Substitutions in an antibody Fv against tRNA(Ile)-lysidine ligase

The target was tRNA(Ile)-lysidine ligase from Gammaproteobacteria, possibly a single domain of it.

Target sequence: MAGQHETTVAWPVWQTPLALPAGLGTVQLVPGGELRRPREEESVSIRFKAPGVLHIVGRNGGRKLKKIWQEQGIPPWRRDTTPLLFYGETLIAAAGVFVTREGAAEDKEGVSLVWHA

Starting antibody sequence: VH: EVQLVQSGAEVKKPGASVKVSCKASGYTSTDIIYHWVRQAPGQGLEWIGGIYPADGSTFYRRKFQGRVTMTADTSTSTVYMELSSLRSEDTAVYYCARDDPGTPGVFAYWGQGTLVTVSS VL: DVQVTQSPSSLSASVGDRVTITCRSSQSLLASNAPKYFSWYLHKPGKAPQLLIYEASNLASGVPDRFSGSGSGTDFTLTISSLQPEDFATYYCQQVFNNKITFGQGTKVEIK

Predicted complex (target, then binder):
């Protein structure tokens, strides 16, 4: 639990798969889907914690990540290992769980976050 | 063994376009990203952009956006870079380089270079 | 855009000297895997660039062990422990950021 939740994994060639630490498999950003593409100035990374108040698609109002996990029915043992996609310091998506308002695509050139655990 | 063989030297006038080819042989895959890098006389290496042949995605350095077009012909394992509205400062040796999935952004294989000269 | 500053821009050295070249990036990959995206190349006039070091510290195939690399965060170093005649060339570091490649401006290593 410790160590894993503080890990940031850089993904600067995001068209190619990214291997995750601790045997968590790989992630891909594939064409087509609900996520916006990164802007030119935005770094891409995977993290396992997201502080602060988050606004997810399909809910009004903000809440912290722990509350979102509870509301989405994510069991405790998956919370610290679920990949969180960031562009810069902005949370975009939790793999297979939710998309943030900041991460939602507004056109047809979006991407999907795919996790092969 | 992996090889990248580029088309021959070109001489162009200002305002023209040039299209350089890079044919890959040995192990190839549509999952390999190909990049173009140039070196003008007296200058360092300058990355121009890259192409992912599997889906045709391109990514260009901002400086070249609007003047460069990269394409791929997967049936011949050949990638192309076209640079338009040529200026004298575009005189350079242009290299293609290969970026394999296991080592993203690492250019272990390079083409021999193509000299493009832009002069009146 | 990421800036990568190489130091020094040139140096003069003799065969057998120890040479150190540094690169500093304006944008850190503040990440455990940051070294994975940093490489070093050698370039001689009339030849294609040659990969020396990948993932900050791994020797490319066929590269002699007098070359070594290190670094993390924003600061990376290439060391040549004992300069040989064939090592007089221009050296470039490279960083990957958001699908873009940035090379340092180069370090020319010249015979003294």

All structures and effects on binding described here were predicted by computer, and none was measured in a laboratory.

The first round combined heavy Tyr52Asn in CDR-H2 with light Ser32Asn in CDR-L1 (each chain is numbered sequentially), and the model judged the variant less likely to bind. Heavy Tyr52 had rested against target Gln15, while light Ser32 had shared a backbone hydrogen bond with target Thr8. Losing the broad aromatic ring may have hurt, but the variant had no reliable pose and neither substitution was tested alone.

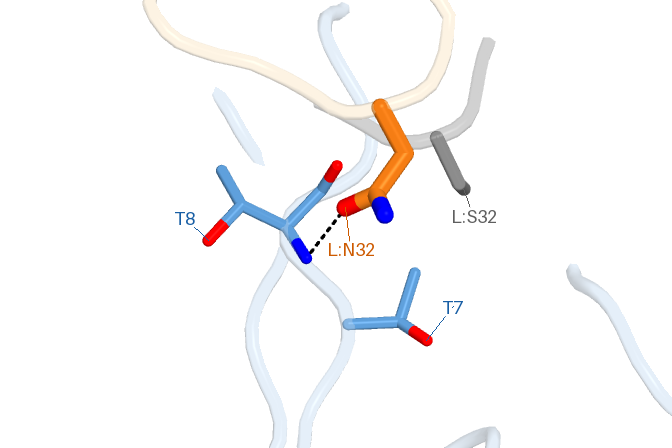
Light Ser32Asn beside target Thr7 and Thr8, with the old side chain in gray, the new one in orange and target residues in blue. Each close-up shows one of several predicted models, with close polar atoms joined by dashes; the discussion ignores those that don't recur across predictions.

The second round paired heavy Pro104Tyr in CDR-H3 with light Ala31Leu in CDR-L1. Binding became less likely, by the model. The proline had packed against target Val13, and the alanine against target Thr8, Val9 and Ala10. Both replacements were bulkier and might have crowded these contacts, although no trustworthy structure emerged to show it.

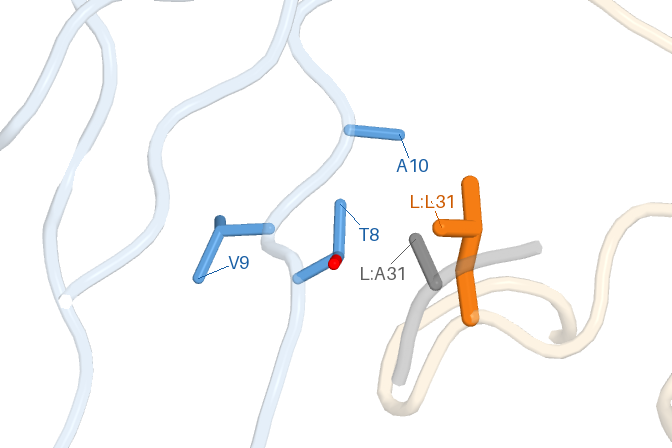
Light Ala31Leu with target Thr8, Val9 and Ala10.

Light Asn33Val, alone in the third round, lowered the predicted likelihood of binding. This CDR-L1 asparagine had lain against target Val9 and Ala10 and hydrogen-bonded to the Ala10 backbone. Valine could not be placed with confidence, but its side chain has no polar group to offer an exposed backbone.

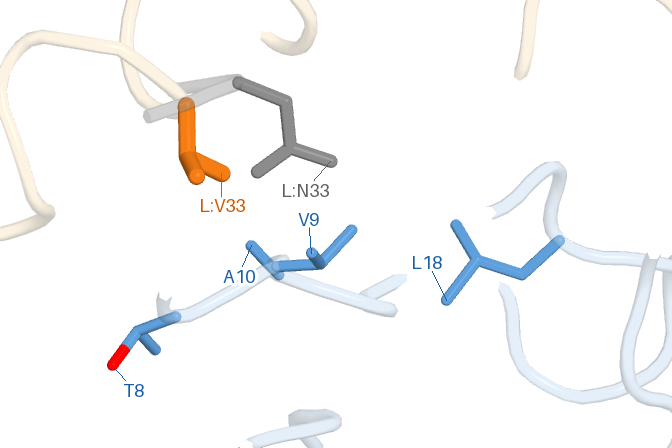
Light Asn33Val laid onto the earlier design's pose, with target Thr8, Val9, Ala10 and Leu18.

The fourth round tried light Asn33Tyr, which the model also found less likely to bind than the starting design. Its pose was uncertain too. Tyrosine can form hydrogen bonds, but much farther from its own backbone, so the two results together suggested that a short polar side chain suited the site beside target Ala10.

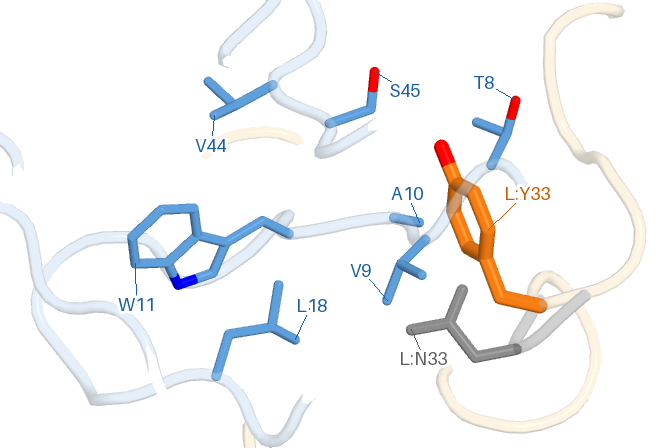
Light Asn33Tyr laid onto the earlier design's pose, with target residues including Val9, Ala10 and Trp11.

In the fifth round, light Ser32Asp made the antibody more likely to bind, by the model. Aspartate kept the backbone pairing with target Thr8 and added a hydrogen bond to that residue's backbone. Elsewhere, heavy Tyr52 gained contact with target Thr16, light Leu29 with target Pro12, and light Leu30 with target Gly88. The benefit may have come from how the loops settled as a whole more than from any one bond. This variant became the best design so far.

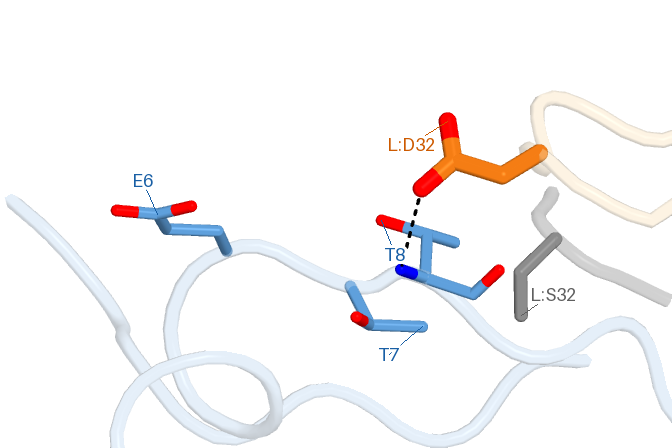
Light Ser32Asp with target Glu6, Thr7 and Thr8.

The sixth round added heavy Asp31Glu in CDR-H1 and light Asn98Ser in CDR-L3 to that design, and the model rated the result far less likely to bind. Heavy Asp31 had made no lasting contact. Light Asn98, however, had hydrogen-bonded to target Trp14 and to the backbones of target Pro12, Arg39 and Glu40. A shorter serine probably could not span this network, though with two substitutions and no dependable pose the cause stayed open.

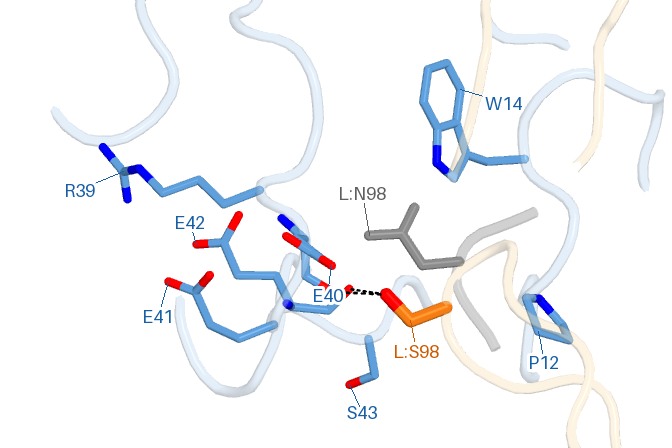
Light Asn98Ser with target residues including Pro12, Trp14, Arg39 and Glu40.

Heavy Pro104Val and light Leu30Ser came together in the seventh round and made binding far less likely in the model. The proline had touched target Val13, and the CDR-L1 leucine had leaned on target Gly88 and Glu89. Serine offered less surface for packing, but the new complex was too uncertain to interpret.

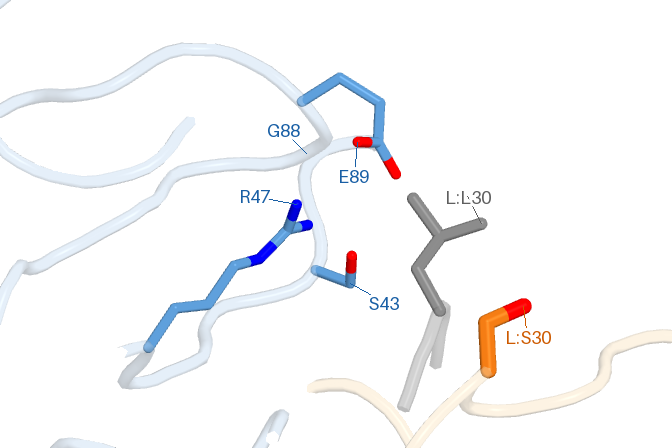
Light Leu30Ser with target Ser43, Arg47, Gly88 and Glu89.

The eighth round tested heavy Pro104Val by itself. This variant was also predicted to be far less likely to bind, so valine was enough for a large loss without the light chain substitution. No reliable pose showed what became of the contact with target Val13. Since both residues are small and nonpolar, the restraint that proline's ring places on the backbone may have been what mattered.

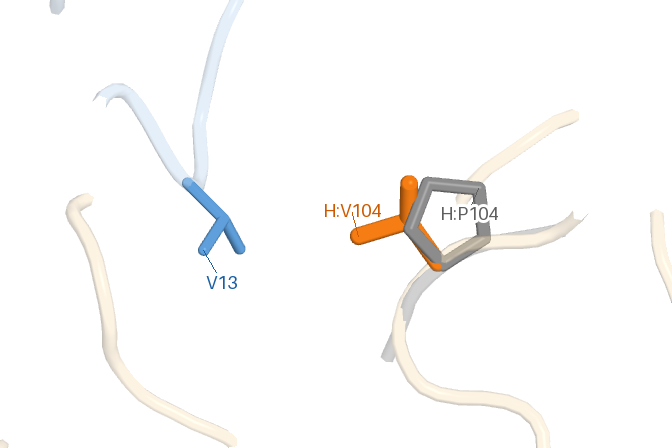
Heavy Pro104Val with target Val13.

The ninth round introduced heavy Phe107Pro in CDR-H3 and light Lys100Arg in CDR-L3. By the model, the antibody was now far more likely to bind. Arginine kept lysine's salt bridge with target Glu40 and also packed against that residue, as its broad, flat guanidinium group is well suited to do. Heavy position 107 had no steady target contact before or after, so any effect there was presumably indirect.

Farther away, heavy Ser57 gained a backbone hydrogen bond to target Gln15, and light Tyr37 and Val96 reached target Val13, while light Leu30 left target Gly88 and Glu89. Neither substitution could be credited separately, and both were carried forward with light Asp32 in the best design so far.

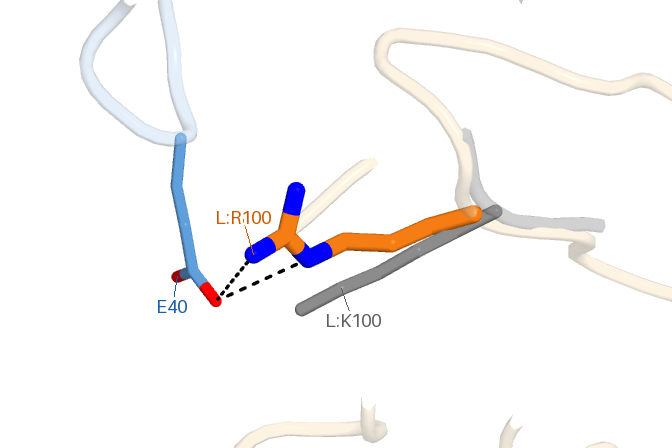
Light Lys100Arg with target Glu40.

In the tenth round, heavy Ile33Ser in CDR-H1 and light Tyr37Val in CDR-L1 reduced the modelled likelihood of binding. The isoleucine had packed against target Gln15 and Thr16, whereas serine made no persistent contact. Valine retained the tyrosine's contact with target Pro12 but not with Val13. Other contacts shifted, and heavy Ser57 lost its backbone bond to target Gln15. The smaller side chains seemed to give up more than the rearrangement recovered.

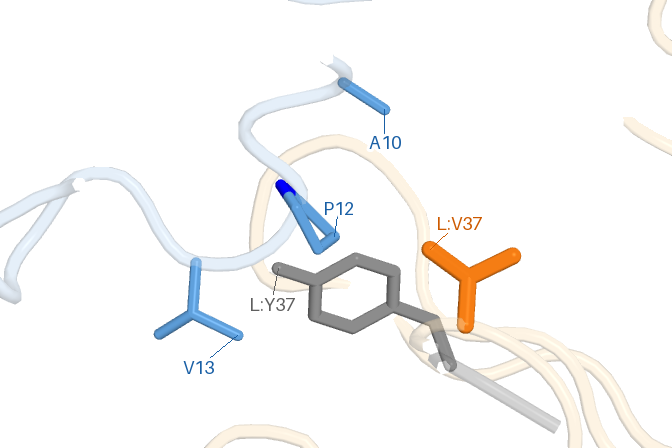
Light Tyr37Val with target Ala10, Pro12 and Val13.

The eleventh round joined light Tyr37Asn to light Asn99Arg in CDR-L3, giving a variant the model considered far less likely to bind. Light Asn37 touched only target Pro12. Light Arg99 kept the backbone pairing with Pro12, packed along target Val13 to Gln15 and hydrogen-bonded to Gln15, but lacked asparagine's bonds to the backbones of Trp14 and Gln15. Heavy Ile33 and Ser57 lost contacts as well. A long side chain may have been a poor substitute for a compact amide, although its share of the loss was not isolated.

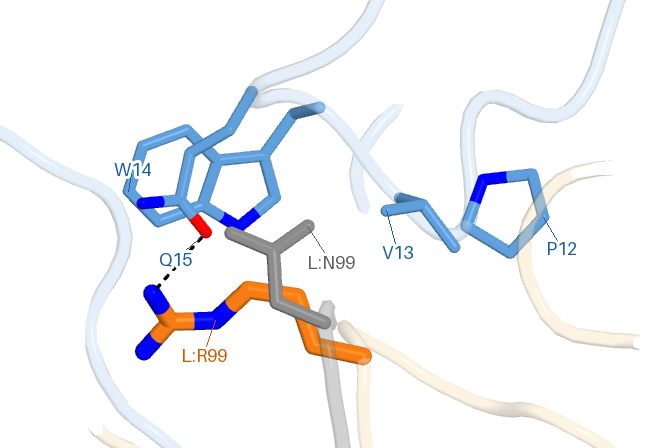
Light Asn99Arg with target Pro12, Val13, Trp14 and Gln15.

Light Tyr37Ile, in the twelfth round, left the predicted likelihood of binding about the same. Isoleucine held target Pro12 and gave up Val13, while light Asp32 gained target Thr7 and light Leu29 lost Pro12. Neither the aromatic ring nor its reach to Val13 therefore appeared essential, which cast more suspicion on the partner substitutions in the previous two rounds. Tyrosine was retained.

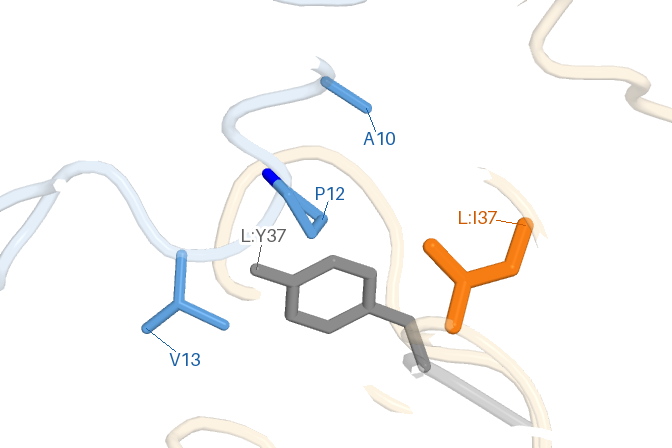
Light Tyr37Ile with target Ala10, Pro12 and Val13.

The thirteenth round combined heavy Pro104Val with the reversion light Asp32Ser, and binding was far less likely, by the model. Valine still packed against target Val13. Serine kept the backbone pairing with target Thr8 and even made the additional hydrogen bond, which aspartate no longer showed in the best design so far. These local contacts did not explain the loss. Despite some new contacts elsewhere, heavy Ile33, Tyr52 and Ser57 each lost an interaction with target Gln15, suggesting a shift in how the heavy chain sat.

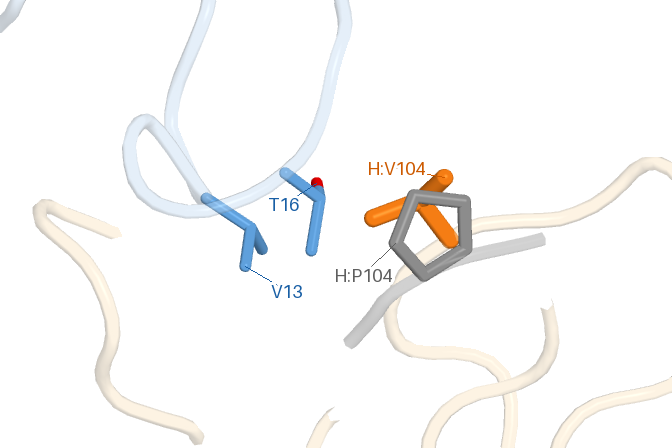
Heavy Pro104Val with target Val13 and Thr16.

With heavy Pro104Gly in the fourteenth round, the model found the antibody far less likely to bind. Glycine lost the contact with target Val13, heavy Ile33 and Tyr52 parted from target Thr16, and heavy Ser57 lost its backbone bond to target Gln15. As with valine, the result was consistent with proline holding a loop shape on which neighbouring contacts depended.

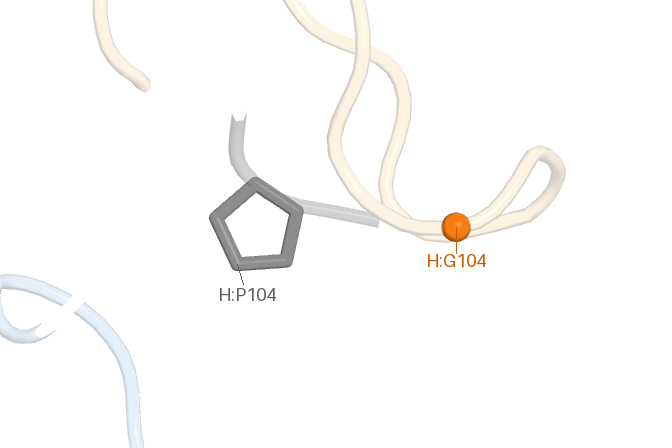
Heavy Pro104Gly, with the old binder laid onto the new pose and no target residue close enough to be drawn.

The best design overall came from the ninth round and carried light Ser32Asp, light Lys100Arg and heavy Phe107Pro. By the model it was far more likely to bind than the starting antibody, and its interface was predicted with confidence.

Final antibody sequence: VH: EVQLVQSGAEVKKPGASVKVSCKASGYTSTDIIYHWVRQAPGQGLEWIGGIYPADGSTFYRRKFQGRVTMTADTSTSTVYMELSSLRSEDTAVYYCARDDPGTPGVPAYWGQGTLVTVSS VL: DVQVTQSPSSLSASVGDRVTITCRSSQSLLADNAPKYFSWYLHKPGKAPQLLIYEASNLASGVPDRFSGSGSGTDFTLTISSLQPEDFATYYCQQVFNNRITFGQGTKVEIK

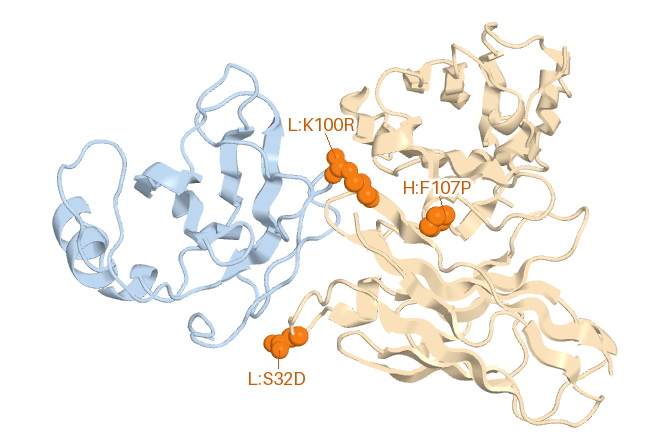
The whole final complex, with the target in pale blue, the binder in pale orange and side chains that differ from the start as orange spheres.

The predictions favored a binder that followed the target loop from Thr8 to Thr16 and also held the region around Glu40. Short amides at light positions 33, 98 and 99 supplied hydrogen bonds to the target backbone, and aspartate was preferred to serine at light 32. Positive side chains, light Arg100 and heavy framework Arg62, met target Glu40, with light Arg100 favored as a pair with heavy Pro107. Nonpolar or aromatic residues at heavy 33, 52 and 59 packed around target Gln15, and light 37 accepted either tyrosine or isoleucine against target Pro12. The clearest preference was for proline at heavy 104, beside target Val13.

The predictions argued against valine or glycine at heavy 104 and against valine or tyrosine at light 33. Less directly, because the evidence came from paired substitutions, they also discouraged replacing light Asn98 or Asn99, enlarging light Ala31, or shrinking heavy Ile33 or Tyr52.